# An antibody Fv against a Deinococcus dihydrodiol dehydrogenase

The target was a Deinococcus dihydrodiol dehydrogenase, possibly just one domain of it: MTGEVRRPLVHIPGDAVGGGLRVDVLRDGQVRVRALPSGPDLLTGTLEEAAVLAGMLPGLSPAVLEALDWELGLMGLRGEGG

The starting Fv: VH: QVQLVQSGAEVKKPGSSVKVSCKASGYTITDGPIHWVRQAPGQGLEWMGWINPQRGTAQYNEKFKGRVTITADKSTSTAYMELSSLRSEDTAVYYCARGKNNFDYWGQGTTVTVSS VL: DIQMTQSPSSLSASVGDRVTITCKASQNIDDELAWYQQKPGKAPKSLISSATTLQSGVPSRFSGSGSGTDFTLTISSLQPEDFATYFCQQYVSLPYTFGQGTKVEIK

In silico complex, binder last:
Amino acid sequence: MTGEVRRPLVHIPGDAVGGGLRVDVLRDGQVRVRALPSGPDLLTGTLEEAAVLAGMLPGLSPAVLEALDWELGLMGLRGEGG
Amino acid sequence: QVQLVQSGAEVKKPGSSVKVSCKASGYTITDGPIHWVRQAPGQGLEWMGWINPQRGTAQYNEKFKGRVTITADKSTSTAYMELSSLRSEDTAVYYCARGKNNFDYWGQGTTVTVSS
Amino acid sequence: DIQMTQSPSSLSASVGDRVTITCKASQNIDDELAWYQQKPGKAPKSLISSATTLQSGVPSRFSGSGSGTDFTLTISSLQPEDFATYFCQQYVSLPYTFGQGTKVEIK
Repeated sequence: MTGEVRRPLVHIPGDAVGGGLRVDVLRDGQVRVRALPSGPDLLTGTLEEAAVLAGMLPGLSPAVLEALDWELGLMGLRGEGG
Repeated sequence: QVQLVQSGAEVKKPGSSVKVSCKASGYTITDGPIHWVRQAPGQGLEWMGWINPQRGTAQYNEKFKGRVTITADKSTSTAYMELSSLRSEDTAVYYCARGKNNFDYWGQGTTVTVSS
Repeated sequence: DIQMTQSPSSLSASVGDRVTITCKASQNIDDELAWYQQKPGKAPKSLISSATTLQSGVPSRFSGSGSGTDFTLTISSLQPEDFATYFCQQYVSLPYTFGQGTKVEIK
């Protein structure tokens, strides 16, 4: 269990092309993107770092990547992450 | 307070189309996806699809692909679901719903009856 | 598609009883499971998300447990307003799918 979750945030469902994601905000303010189900952490970083790196994640469907981009954008508008 | 208010009941003939609206208030419609879920009489719930209202992009349950179209109008905070080529088995209550992890807000439901 | 199977399909119980409803997923869904309550003529009401997280305003007599494929909803002391149909739902992958429902009736 890496990093204590400050807030469980978003589950982005998988589709026929590829698996889904979970996005959390950790107690230290970092954003963690984890593959679903039971997958590894794909990235952990500041919201800004996560937004840049999210577009580079391999093996995810375009719909999942779009949803991730949208959720990271919403987190920025709400002042979440760190 | 967050509310999802749907358009009224409809009676349709087989082969026609129905378009149900879902007006959101108490939040910005672009804050999260809008889902459509239906329930046939005496039966369980069936997810039809969802839309990202900010981009206007939708994903559909393959069961309905080709017959369902989900759209959103940001300026009126309203989502729409249109189901074409209606059959008697499409008789159901149609719900719009919102939520990121689960559906925490639901419209009141729109009854669509498809009969000859 | 991930199949969600509830049991029992219906049960009869008295006020004050402990009620347990199970939900089984056809494949691992981690903890991405919600429970809903639905009364006749009404939209479903969210009770639990993430398998165990009680939603705001839901009485503490409701609890959820499980992860992976086997999940349980428990009502510790059934109240008159709890007679309803209960559904589980996975949200790990599209299409989202629901269990067939469990009707809880007055004995």

The site combined a helical face (A63, E66, A67, W70, E71), strand residues (L9, H11, I12, R22, R34, L36) and loops at P13–D15 and P37–S38. Binder residues carry H: for the heavy chain or L: for the light and are numbered sequentially along each chain, so H11 and L36, with no colon, belong to the target. Every structure and binding outcome here came from computation, not measurement.

At the start, CDR-H2 lay against E66 and W70, while CDR-H3 reached E71, L9 and H11. CDR-L1 faced H11, R22 and L36–S38, and CDR-L3 ran along H11–G14. Each mutant was built on the running best and compared with it.

## CDR-L1 and the strand arginines

The first substitution, D to E at position L:31, was predicted to stabilize the complex. The aspartate had formed a salt bridge with R22, whereas the glutamate paired with R34; elsewhere, H:Q54 lost its hydrogen bond to W70. An extra methylene probably gave the carboxylate better reach within this basic patch. The mutant became the running best.

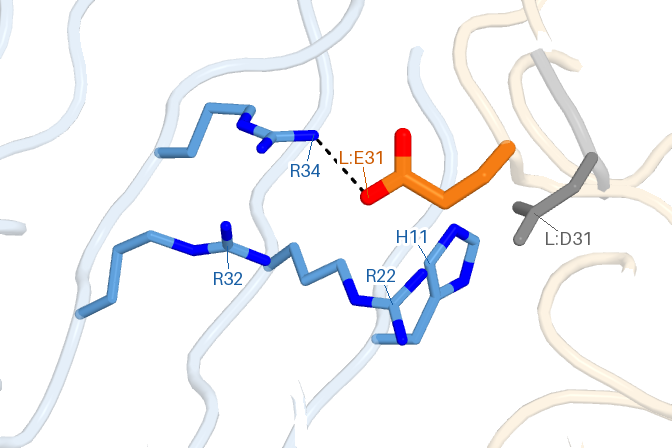
D to E at L:31 is shown near H11, R22, R32 and R34, with the old side chain gray, the new one orange and target residues blue. Each close-up shows one of several predicted models, with close polar atoms joined by dashes; the discussion ignores those that don't recur across predictions.

E to W at position L:31 gave a predicted loss. The indole lay against R22 but could not replace the salt bridge to R34. L:D30 took over that arginine while losing P37 and the S38 backbone, and L:N28 let go of S38. Charge pairing appeared to suit this position better than bulk, and the glutamate stayed.

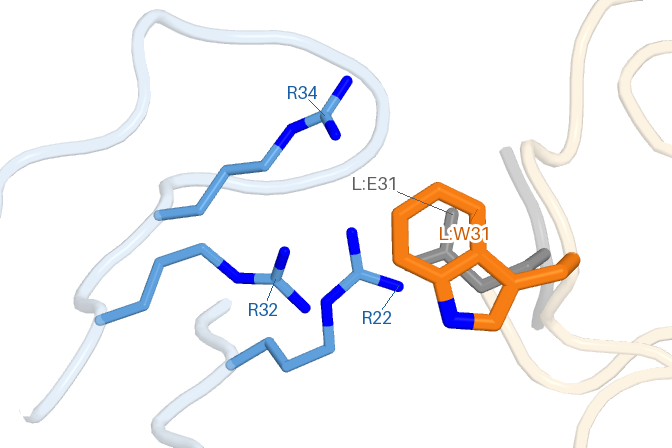
E to W at L:31 is shown with R22, R32 and R34.

## The light chain around H11 and P13

With Y to V at position L:96, the Fv was expected to be a much weaker binder. The tyrosine had rested against P13, and the mutant could not be placed reliably on the target. Aromatic rings pair well with proline, and valine was probably too short to fill that space.

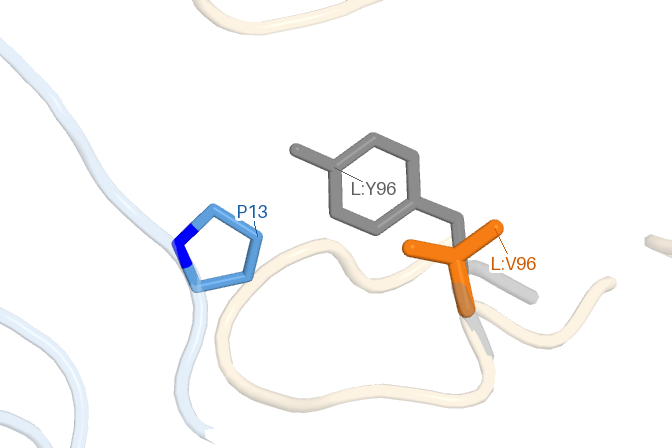
Y to V at L:96 is shown beside P13.

The next mutant combined N to E at position H:52, D to T at position L:30 and Y to W at position L:96, and was predicted to bind far more weakly. The original residues had engaged W70, P37–S38 and P13, respectively. No trustworthy binding mode emerged, and the damage could not be assigned to any one substitution.

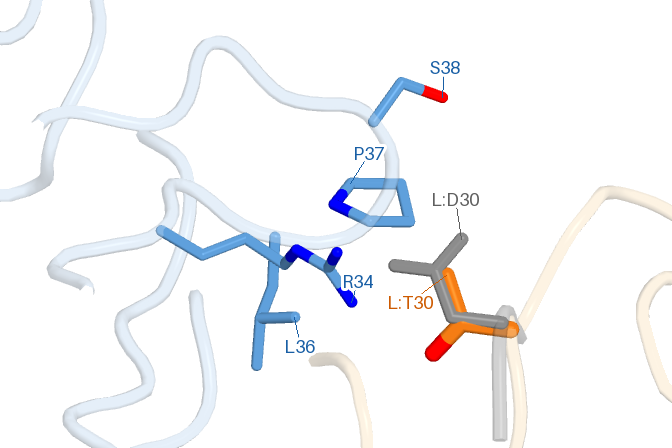
D to T at L:30 is shown with R34, L36, P37 and S38.

Y to I at position L:91 brought a large predicted loss. The tyrosine had lain against H11 and hydrogen-bonded to it through its own backbone. The isoleucine mutant had no dependable modelled placement, which suggested that a branched aliphatic group was a poor stand-in for a flat ring beside the histidine.

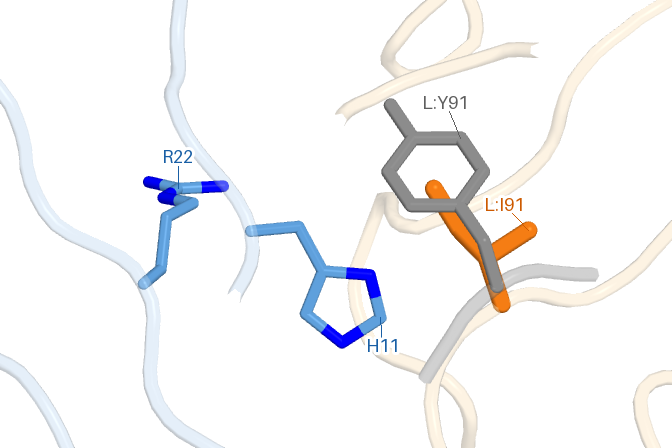
Y to I at L:91 is shown with H11 and R22.

Changing E to W at position L:32 was predicted to destabilize the complex. The glutamate had hydrogen-bonded to H11, paired with R22 and touched L36. Tryptophan covered all of these plus P37, whose backbone it hydrogen-bonded, and new heavy-chain contacts appeared at A63 and R22. But the salt bridge was gone, as were the hydrogen bonds from L:D30 to S38. Broader coverage apparently did not repay those polar losses, and the running best still differed from the start only at L:31.

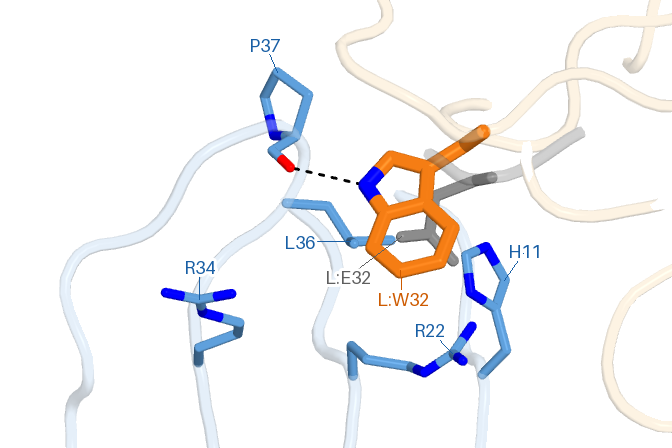
E to W at L:32 is shown with H11, R22, R34, L36 and P37.

## The edge at S38

N to I at position L:28 was expected to make a stronger binder. The asparagine had hydrogen-bonded to S38, while isoleucine only grazed P37 and S38. The contacts did not explain the predicted gain, though they showed that this hydrogen bond was dispensable. The isoleucine was carried forward.

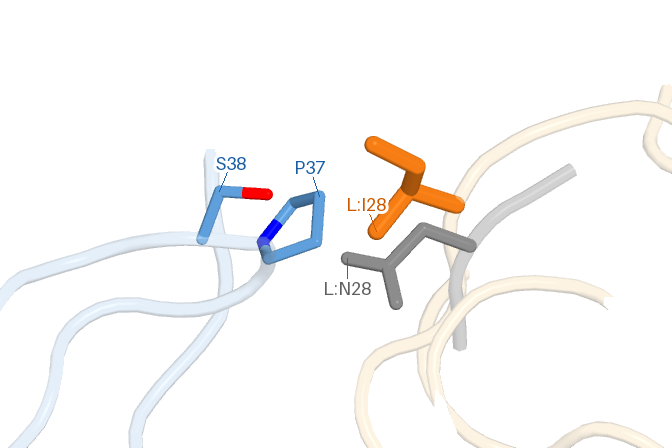
N to I at L:28 is shown beside P37 and S38.

## The helical face and the P13–D15 loop

A mutant with N to R at position H:52, R to S at position H:55 and S to T at position L:93 was predicted to bind more tightly. H:N52 had touched W70; the arginine instead lay along A67 and formed a salt bridge with E71. H:S55 gave up the old salt bridge to E66 and found no lasting partner, while L:93 shifted its contact from G14 to D15. H:K100 also paired with E71 and H:N101 settled against H11, but H:P33 and H:P53 left W70. Relocating the positive charge on the acidic helix may have helped, although it was not tested alone. All three substitutions entered the running best.

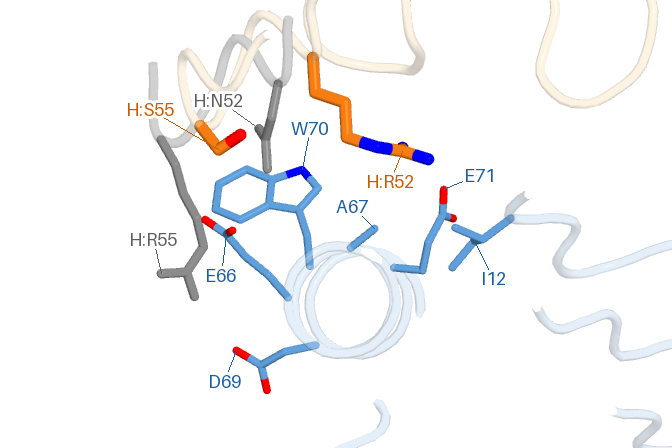
N to R at H:52 and R to S at H:55 are shown with the helix at E66, A67, W70 and E71.

Reverting T to S at position L:93 left predicted binding essentially unchanged. Threonine had rested on D15, whereas serine only skimmed P13–D15, and the H:K100–E71 and H:N101–H11 contacts dropped away. The earlier predicted gain therefore probably came from the heavy-chain pair. Threonine was retained.

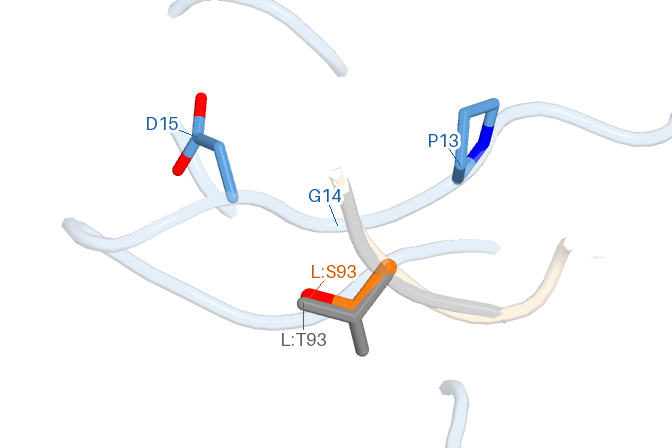
T to S at L:93 is shown with P13, G14 and D15.

## CDR-H3 at H11, CDR-H2 at E66

Together, N to R at position H:101, Y to S at position L:91 and Y to W at position L:96 were predicted to destabilize the complex severely. The arginine still touched H11 but put positive charge near R22. Serine exchanged the ring contact with H11 for a backbone hydrogen bond, and tryptophan stayed on P13. The H:R52–E71 and L:T93–D15 contacts disappeared. Repulsion and the missing ring were both plausible causes, though neither was isolated, and the mutant was dropped.

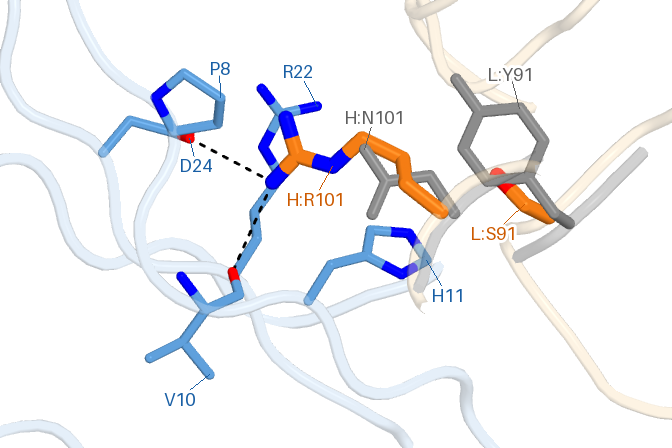
N to R at H:101 and Y to S at L:91 are shown near P8, V10, H11, R22 and D24.

T to Q at position H:57 with N to T at position H:101 produced a predicted gain. The glutamine kept the threonine's hydrogen bond to E66, lay against that residue and reached the backbone of A63. H:T101 touched H11 much as the asparagine had. The longer reach at H:57 was the visible difference, but its share of the effect was unknown. This mutant became the running best.

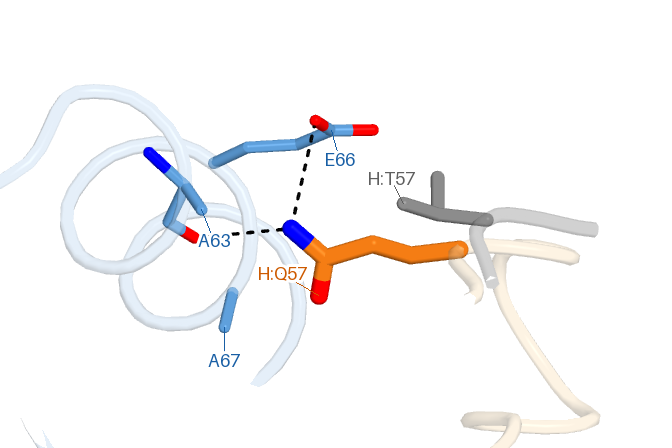
T to Q at H:57 is shown with A63, E66 and A67.

## The L36–S38 surface

The Fv was predicted to bind more weakly with T to I at position H:101 and V to G at position L:92. Isoleucine kept H11 and added P8. Glycine preserved the backbone hydrogen bond to G14 but lost the valine's contacts with L36 and P37. L:D30 shifted from P37 toward G39, and L:E32 no longer lay against H11. Uncovering the nonpolar patch may have been the main cost, and neither substitution was kept.

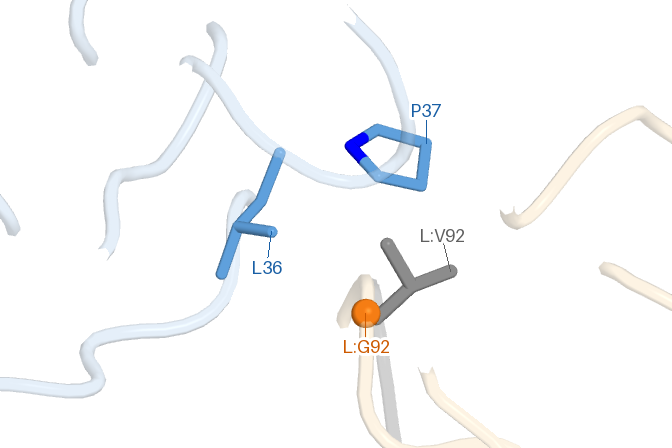
V to G at L:92 is shown with L36 and P37.

I to D at position L:28 was expected to give a weaker binder. Neither residue did more than brush P37 and S38, but the neighbours rearranged. L:D30 left P37 and the S38 backbone for R34, and L:E32 lost its bridge to that arginine. Position L:28 seemed to act indirectly, perhaps by influencing how the loop sat, and isoleucine remained.

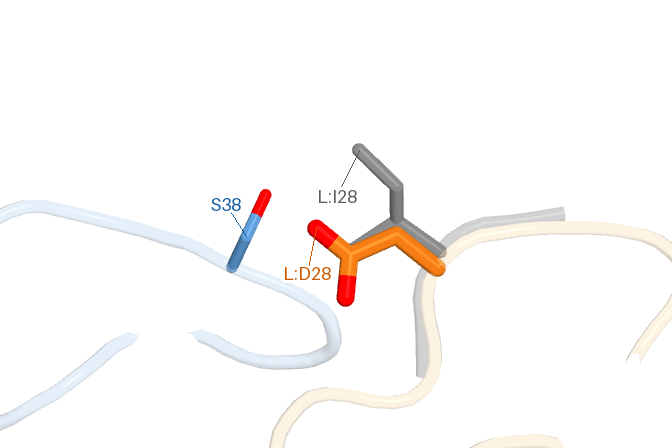
I to D at L:28 is shown beside S38.

Pairing Y to A at position L:91 with V to T at position L:92 led to a predicted loss. Backbone hydrogen bonds tied the new residues to H11 and G14, but the side-chain contacts with H11, L36 and P37 were gone. L:E32 picked up L36 and L:S50 bonded to R22, while the L:E31–R22 and L:E32–R34 bridges broke. Backbone bonding apparently could not make up for these losses, so the running best stood.

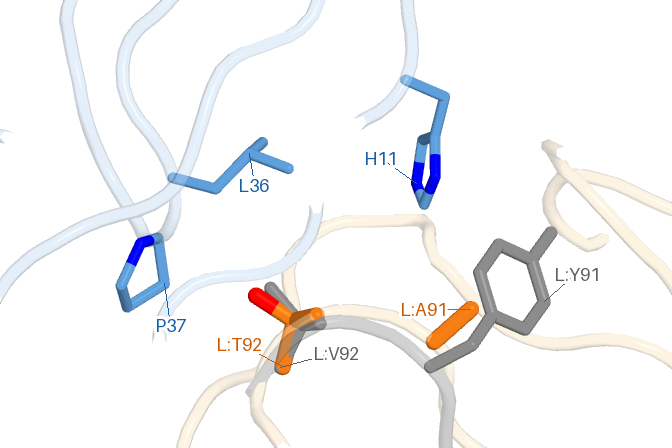
Y to A at L:91 and V to T at L:92 are shown with H11, L36 and P37.

## The charged contacts around H11

K to R at position H:100, T to W at position H:101 and E to Y at position L:31 were together predicted to bind much more weakly. The arginine lost the lysine's bridge to E71 and only skirted L9 and H11, while tryptophan covered P8 and H11. Tyrosine touched M1, T2 and R22 and hydrogen-bonded to R22 and R32, replacing the glutamate's bridges to R22 and R34. L:D30 again left P37 for R34. Losing charge pairs on both chains probably outweighed the new surface contacts, and the mutant was set aside.

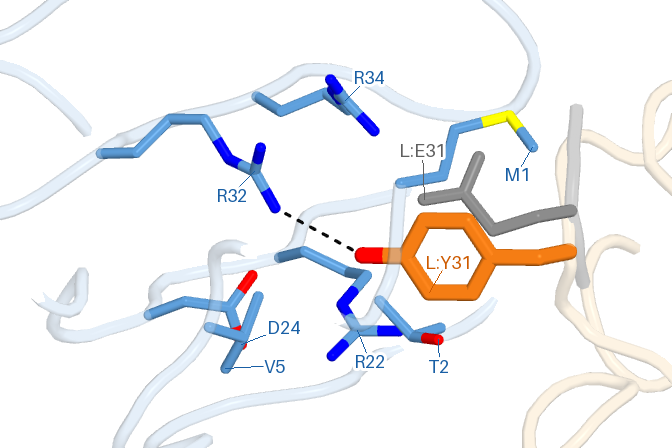
E to Y at L:31 is shown with M1, T2, R22, R32 and R34.

A large predicted loss followed E to L at position L:32, V to S at position L:92 and Y to V at position L:96. The original side chains had engaged H11 and the arginines, L36–P37, and P13, respectively. The mutant could not be docked with confidence. Valine at L:96 had done the same alone, so little could be concluded about the other two.

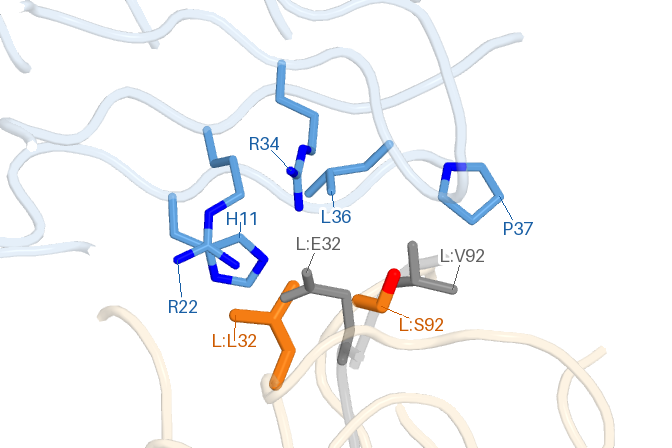
E to L at L:32 and V to S at L:92 are shown with H11, R22, R34, L36 and P37.

## What the target wants

The best design overall carried H:R52, H:S55, H:Q57, H:T101, L:I28, L:E31 and L:T93. It was predicted to bind far more tightly than the start, with a confidently modelled interface.

Its sequence: VH: QVQLVQSGAEVKKPGSSVKVSCKASGYTITDGPIHWVRQAPGQGLEWMGWIRPQSGQAQYNEKFKGRVTITADKSTSTAYMELSSLRSEDTAVYYCARGKTNFDYWGQGTTVTVSS VL: DIQMTQSPSSLSASVGDRVTITCKASQIIDEELAWYQQKPGKAPKSLISSATTLQSGVPSRFSGSGSGTDFTLTISSLQPEDFATYFCQQYVTLPYTFGQGTKVEIK

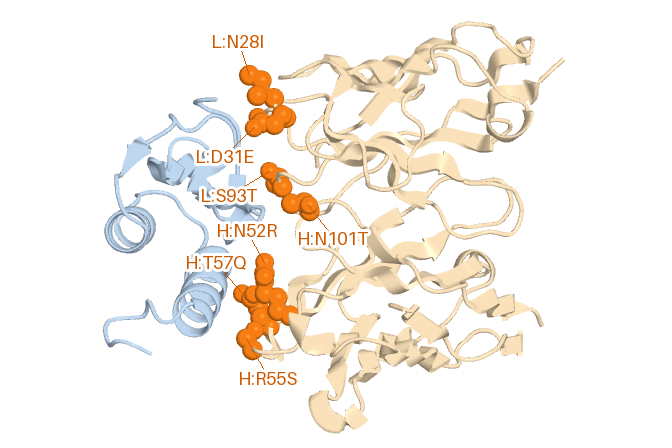
The final complex is shown with the target pale blue, the binder pale orange and the side chains that differ from the start as orange spheres.

The predictions favored matching charge on both sides of the site. Glutamates at L:31 and L:32 met R22 and R34, while H:R52 and H:K100 met E71. A long polar side chain at H:57 and a small one at H:101 also fitted, although the heavy-chain preferences rested on combined substitutions.

In the centre, the models favored tyrosines at L:91 and L:96, against H11 and P13. H:W50 and L:L94 also covered P13, L:V92 supplied a nonpolar surface for L36 and P37, and the CDR-L3 backbone bonded to G14. At the edge, isoleucine was preferred at L:28, L:D30 held P37–S38, and L:93 accepted serine or threonine.

The predictions argued against replacing either tyrosine with a smaller residue, trading the CDR-L1 glutamates for aromatics, or adding an acid at L:28. Less directly, they disfavored a small or polar residue at L:92 and positive charge near R22.